# Side-chain substitutions in a minibinder against an iron-molybdenum cofactor biosynthesis domain

How can a small helical protein cover exposed hydrophobic side chains while also accommodating the charged groups beside them? That is the problem at this site on a bacterial dinitrogenase iron-molybdenum cofactor biosynthesis domain-containing protein, where loops display phenylalanine rings among arginine, lysine and polar backbone groups.

The target sequence is: MKIAIESNDGVTIKSPFVRTTGYLVYDVEQSGITGTEFRKTESKQKTVGPVTKLPVMVNDCKTVISRGMNRGNLQSLKEKGIDVFITFKLSARDAVKFYLKENLINSKTLY

The starting minibinder, 63 residues long, is: NLSLEEEVEQFAIAIDRGEYPKSRRDAIRRYRRLRERAKRADNDVAEQVMDAIGDYMRELFFN

A model of the two together, with the target as the first chain:
Amino acid sequence: MKIAIESNDGVTIKSPFVRTTGYLVYDVEQSGITGTEFRKTESKQKTVGPVTKLPVMVNDCKTVISRGMNRGNLQSLKEKGIDVFITFKLSARDAVKFYLKENLINSKTLY
Amino acid sequence: NLSLEEEVEQFAIAIDRGEYPKSRRDAIRRYRRLRERAKRADNDVAEQVMDAIGDYMRELFFN
């Protein structure tokens, strides 16, 4: 499964009070984290209309981890069936580890 | 002199670093003040941040 973290620098979870320009995406398996990639929207793609919207960037993700997001963004993700996990953690990796620890308990029926 | 959002973010950073556990009375007092400010301002992002911190502080200080 894939878990996205709001990140503008590819290392930390962005401040909840600044605009989101990217996502750190972790690939997660039974054995743990198996991969990572950074998805950023800074490119000059004028011909890429609304398909470069932030929710579209995480359509393949189960969950978005955030330090806080406005009601409109939260609703948009919920409508796409994407879970939102709010944390105060600054480290993207710590937030993912904490999320997985919580969800391993809740996902006993995955198999 | 700090805005609500700046104070909320600074508080979150301090909590994440463990800078308030030994001064728990001050941390709780600051939490209550900022949470009330966020509610009065109707700042949904600040409220979300303070709610996440409150869940952590409840586990740390009251459980």
């Amino acid at each position: 499964m894939k878990i996205a973290i709001e990140s503008n620098d590819g290392v930390t979870i962005k401040s909840p009070f600044v605009r989101t320009t990217g996502y750190l995406v972790y690939d997660v398996e039974q054995s743990g984290i198996t991969g990572t990639e950074f998805r950023k929207t800074e490119s000059k793609q004028k011909t890429v209309g609304p398909v470069t919207k932030l929710p579209v960037m995480v359509n393949d993700c189960k969950t978005v981890i955030s330090r806080g997001m406005n009601r409109g963004n939260l609703q948009s993700l919920k409508e796409k069936g994407i879970d939102v996990f709010i944390t105060f953690k600054l480290s993207a990796r710590d937030a993912v580890k904490f999320y997985l620890k919580e969800n391993l308990i809740n996902s006993k029926t995955l198999y | 002199n700090l805005s609500l959002e700046e104070e909320v973010e600074q508080f979150a950073i301090a909590i994440d670093r463990g800078e308030y556990p030994k001064s728990r009375r001050d941390a709780i007092r600051r939490y209550r003040r900022l949470r009330e400010r966020a509610k009065r301002a109707d700042n949904d992002v600040a409220e979300q941040v303070m709610d996440a911190i409150g869940d952590y502080m409840r586990e740390l200080f009251f459980n």

All structures here are modeled, and every verdict on binding is a prediction drawn from them rather than a measurement.

The starting design, our first lead, meets the target with helices 1 and 3. Binder residues E5, V8, V45 and A46 gather around the target's F17, while I15, D16, I53 and Y56 lie against the target's F88. The binder's E9, D16 and D44 form salt bridges with target R67, K89 and R71, respectively.

## E5M

What happens when methionine replaces the glutamate at position 5 of helix 1? The candidate is a poorer predicted binder.

E5 rests against the target's F17, so a hydrophobic replacement might seem suitable. However, the candidate cannot be placed reliably on the target, and its contacts therefore offer no explanation. E5 stays.

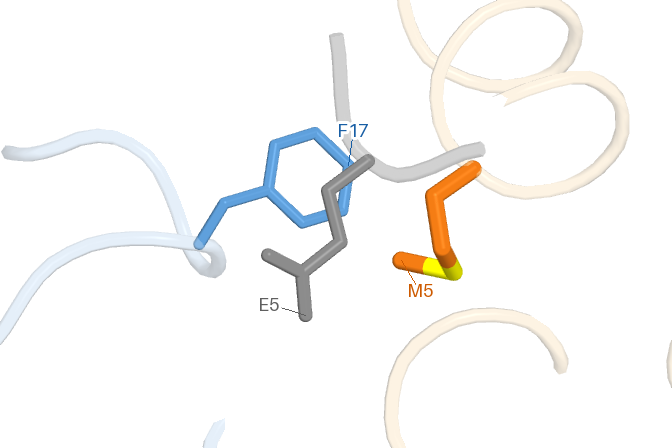
E5M is shown near target F17, with the old side chain in gray, the new one in orange and the target in blue. Dashes in these pictures mark polar contacts in a single prediction; the text follows the consensus of the predictions, so the two can differ.

## E5D

How does aspartate fare at the same position? With E5D, predicted affinity is about the same.

The shorter acid still reaches the target's F17. Taken with the methionine result, this suggests that charge or polarity matters more here than length. The current lead is unchanged.

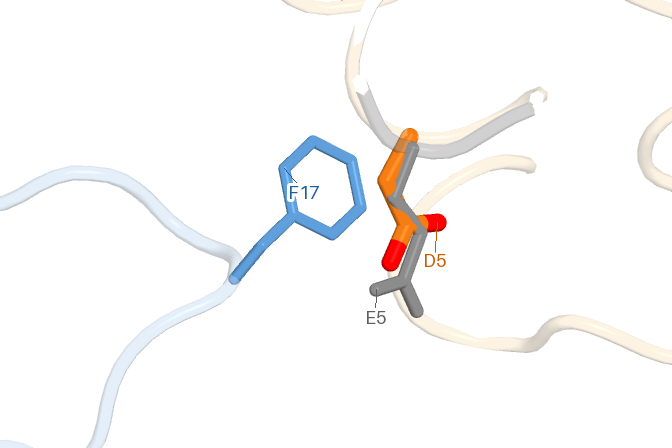
E5D is shown beside target F17.

## D44H

What follows from exchanging D44, in helix 3, for histidine? Predicted binding is essentially unchanged.

Aspartate forms a salt bridge with the target's R71 and a hydrogen bond to its backbone. Histidine loses both but remains against target N70 and R71. Nearby, binder Q48 gains contact with target G68, and binder V45 loses target M69. The polar links appear dispensable, or else are offset by the altered packing. D44 is retained.

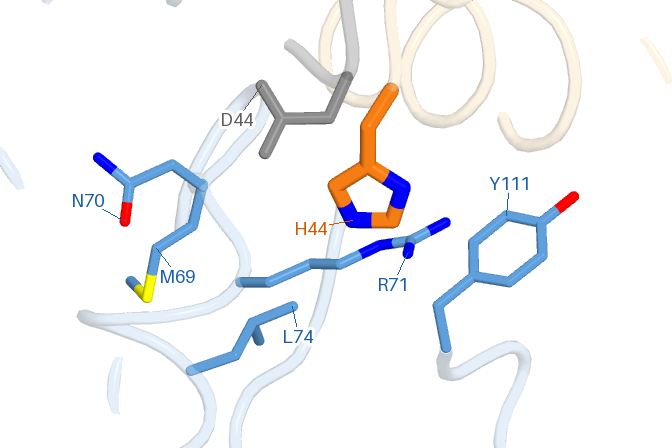
D44H is shown with target M69, N70, R71, L74 and Y111.

## I15E

Does it matter if I15, in helix 1, becomes a charged glutamate? This candidate is about as good a predicted binder as the current lead.

Both side chains touch the target's F88. Glutamate may lay its methylene groups against the ring while keeping its charge in water, which would make a fully hydrophobic residue unnecessary. The substitution is not adopted.

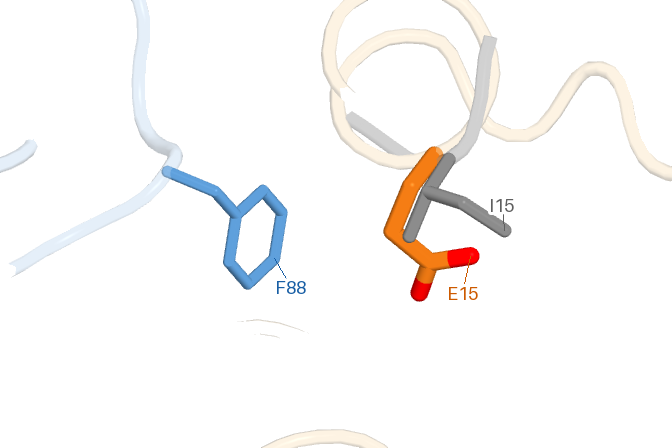
I15E is shown next to target F88.

## V49L

What does lengthening V49 to leucine do in helix 3? Predicted affinity is far higher.

Valine contacts the target's P16, whereas leucine reaches F88, and binder Q48 also settles against target G68. The extra carbon probably fills space beside the aromatic ring, burying nonpolar surface without bringing in a polar group. V49L is carried forward in the current lead.

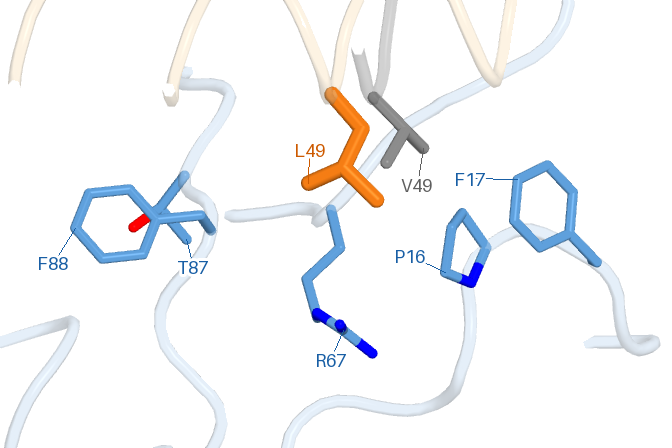
V49L is shown among target P16, F17, R67, T87 and F88.

## I53L and E59R

What comes of making I53L and E59R together in helix 3? The pair leaves predicted affinity roughly where it is.

Leucine preserves isoleucine's contact with the target's F88. E59 has no persistent partner on the target, while arginine forms a salt bridge with target E102. An exposed ion pair may add little because water competes for both charges, though the two substitutions could also cancel. Neither is kept.

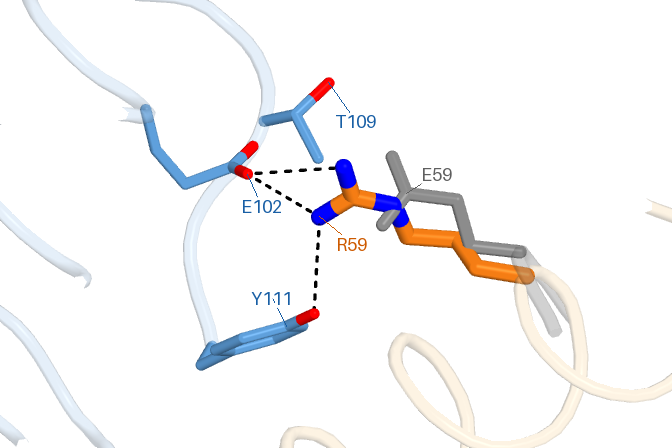
E59R is shown with target E102, T109 and Y111.

## L49Y

How does the interface respond to tyrosine at position 49? L49Y makes predicted binding much weaker.

Tyrosine keeps leucine's contact with target F88, adds P16 and R67, and hydrogen-bonds to R67, while binder Q48 loses target G68. More contacts need not mean a better fit. A plausible reading is that valine underfills this space, leucine suits it, and tyrosine is too bulky or too polar. The current lead keeps L49.

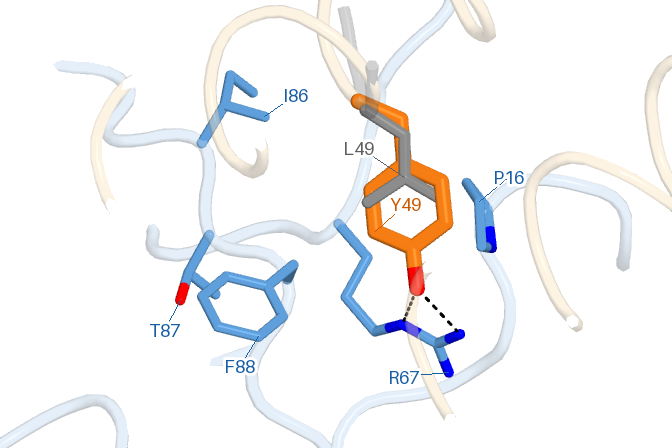
L49Y is shown among target P16, R67, I86, T87 and F88.

## E9Q

What if E9, in helix 1, becomes its neutral counterpart, glutamine? The substitution is expected to reduce affinity sharply.

The hydrogen bond to target S15 survives, and glutamine lies against F17, but the salt bridge with R67 disappears. Elsewhere, binder D44 loses its hydrogen bond to the backbone of target R71, and binder A46 parts from target F17. Since glutamate and glutamine are so similar in shape, the missing charge is the likely cause. E9 remains.

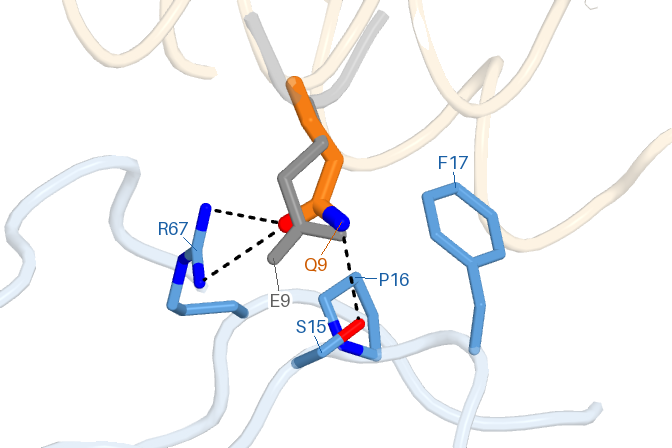
E9Q is shown with target S15, P16, F17 and R67.

## V45A

What is the effect of trimming V45, in helix 3, to alanine? The result is a better predicted binder.

In the current lead, valine touches the target's P16, F17, G68 and M69. Alanine gives up only P16, and the neighboring binder residue D44 gains contact with target N70. A methyl group may let the helix sit more comfortably against this loop than a branched side chain does. V45A joins V49L in the current lead.

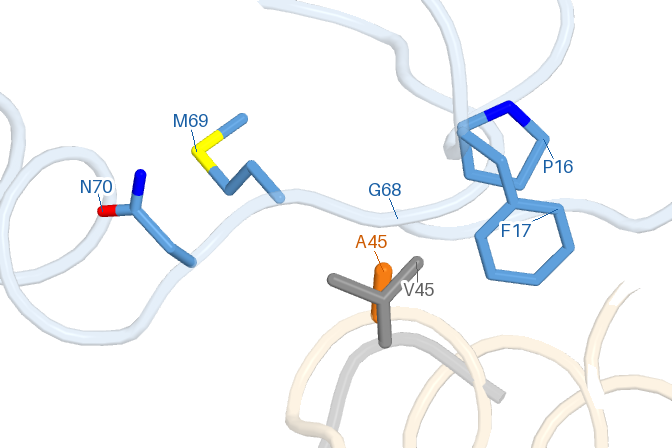
V45A is shown against target P16, F17, G68, M69 and N70.

## A12W

What happens when tryptophan takes the place of A12 in helix 1? Predicted affinity is far lower.

Alanine only grazes the target's R67 and F88. With tryptophan, no dependable bound arrangement emerges, so there are no new contacts to interpret. The large ring may simply lack room, but that is conjecture. The candidate is set aside.

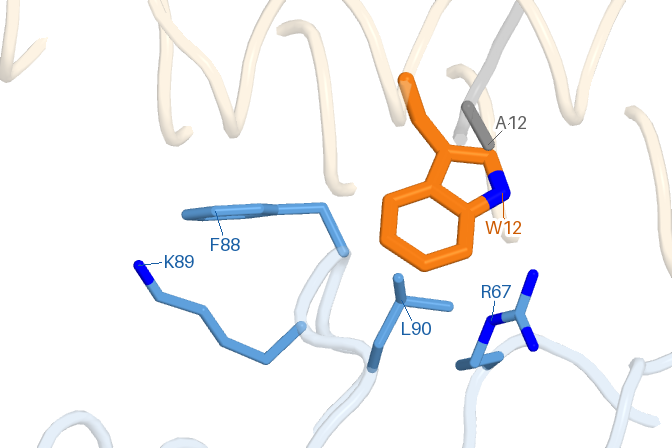
A12W is shown near target R67, F88, K89 and L90.

## A12Q

How does a flexible, polar glutamine do at position 12? Predicted binding is weaker with A12Q.

Where alanine makes only glancing contact, glutamine lies against target R67, F88 and L90, and hydrogen-bonds to R67 and the F88 backbone. Binder E9, however, loses its packing against target S15. The new bonds may not repay the cost of burying an amide and disturbing a neighbor. Both larger replacements are consistent with limited space, and A12 stays.

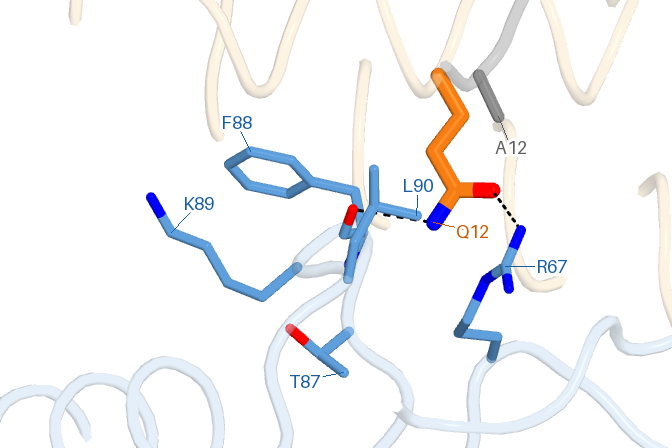
A12Q is shown with target R67, T87, F88, K89 and L90.

## I15N and Y56H

What results from combining I15N in helix 1 with Y56H in helix 3? Together they are expected to enhance affinity.

Both positions touch the target's F88 before and after. Binder L49 gains contact with target P16, while binder E9 loses packing against target S15 and F17, and binder D16 loses its salt bridge with target K89. These mixed changes do not clearly explain the gain, and neither substitution can be credited alone. Both enter the current lead.

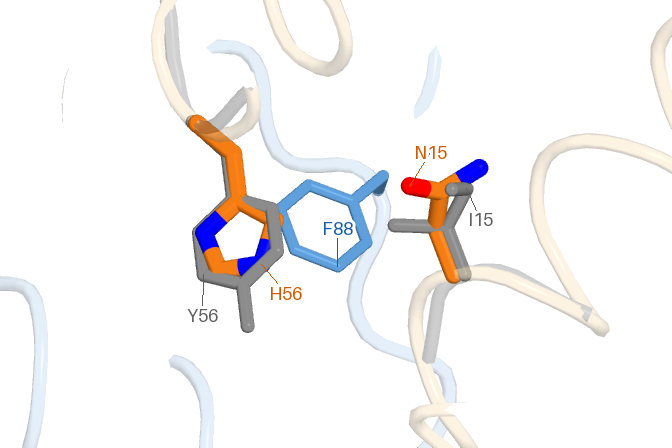
I15N and Y56H are shown around target F88.

## E5D and I53T

How does E5D in helix 1 perform alongside I53T in helix 3? This candidate has lower predicted affinity than the current lead.

Aspartate maintains the contact with target F17, but threonine only brushes F88, against which isoleucine sits firmly. Binder D16 loses contact with target K89 and L90, although binder E9 regains packing against target S15. E5D makes little difference in the starting design, so I53T is the likelier cause, though this pair cannot prove it. Neither is carried forward.

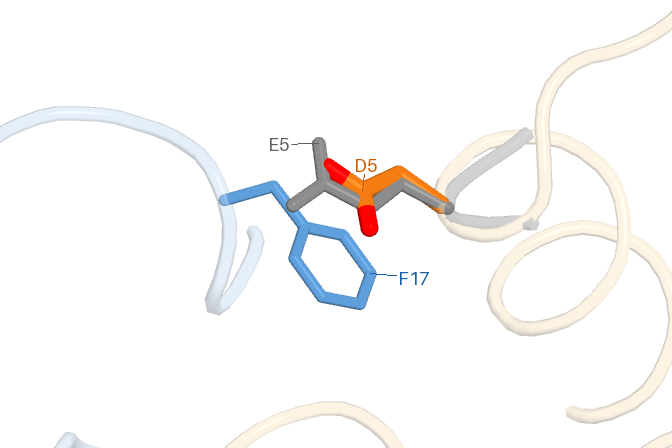
E5D is shown close to target F17.

## G18K

Does replacing G18, in a binder loop, with lysine change anything? Predicted binding stays about level.

Neither residue makes lasting contact with the target. The lysine presumably extends into solvent, where its length and charge have little bearing on the interface. The current lead keeps G18.

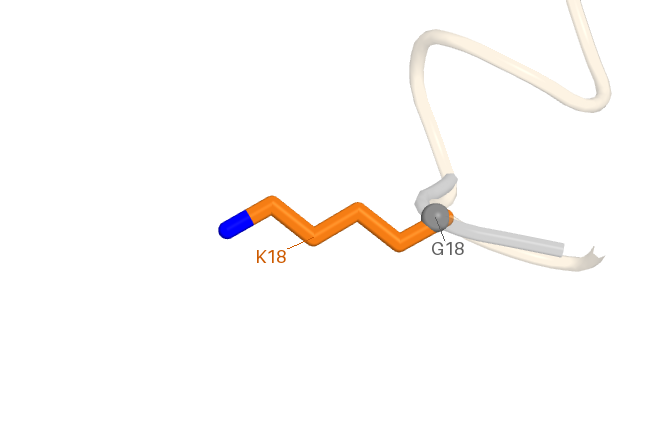
G18K is shown with no target residue near enough to be drawn.

## A12S and I53T

What do two small hydroxyl side chains, introduced by A12S and I53T, bring? They give a poorer predicted binder.

Serine turns alanine's light touch into a hydrogen bond with target R67, while threonine again scarcely reaches F88. Binder N15 loses target F88 and binder D16 loses target L90, as binder E9 recovers packing against target S15. The new hydrogen bond does not make up for the combined cost, and serine's own effect remains unresolved. The pair is dropped.

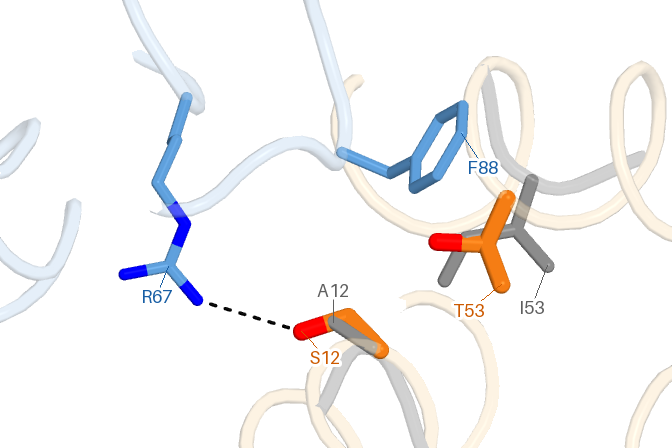
A12S and I53T are shown with target R67 and F88.

## I53T

What does I53T do by itself? It is expected to reduce affinity.

Contact with the target's F88 becomes marginal, and binder D16 loses target L90, although D16 recovers its salt bridge with target K89 and binder E9 its packing against target S15. Threonine is branched like isoleucine but shorter and more polar, so poorer coverage of the ring is the probable reason. That fits the tolerance of leucine in the I53L and E59R candidate. I53T could also account for the decline in both pairs that contain it. I53 is retained.

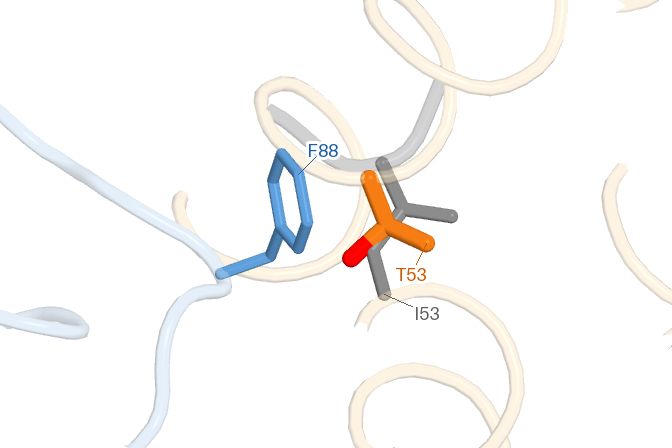
I53T is shown beside target F88.

## The final design

The best design overall carries I15N, V45A, V49L and Y56H. Its predicted binding is far stronger than that of the starting design, and its interface is modeled with confidence.

Its sequence is: NLSLEEEVEQFAIANDRGEYPKSRRDAIRRYRRLRERAKRADNDAAEQLMDAIGDHMRELFFN

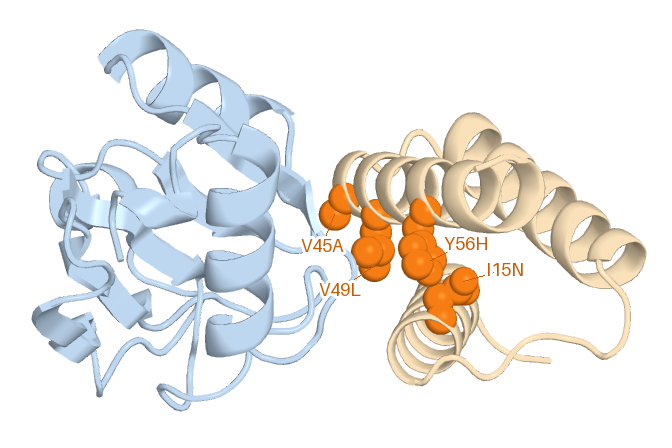
The whole final complex is shown with the target in pale blue, the binder in pale orange and the side chains that differ from the start as orange spheres.

## What this target wants from a binder

The predictions favor closely fitted nonpolar side chains around the target's F17 and F88. Leucine at binder position 49 spans target P16 and F88, and position 53 favors isoleucine, or possibly leucine, against F88. Alanine at binder position 45 suits the surface formed by target F17, G68 and M69, while binder E5, V8 and A46 also cover F17. Polar residues are acceptable elsewhere around F88, where binder N15 and H56 are favored as a pair.

Among the charged contacts, the strongest case is for a glutamate at binder position 9, paired with target R67 and hydrogen-bonded to S15. The salt bridges made by binder D16 and D44 appear more negotiable, and either acid serves at position 5.

The models argue against neutralizing binder E9, enlarging A12 to glutamine or tryptophan, or placing methionine at 5, tyrosine at 49 or threonine at 53. At this site they favor a side chain of suitable size and polarity over one that merely adds hydrogen bonds.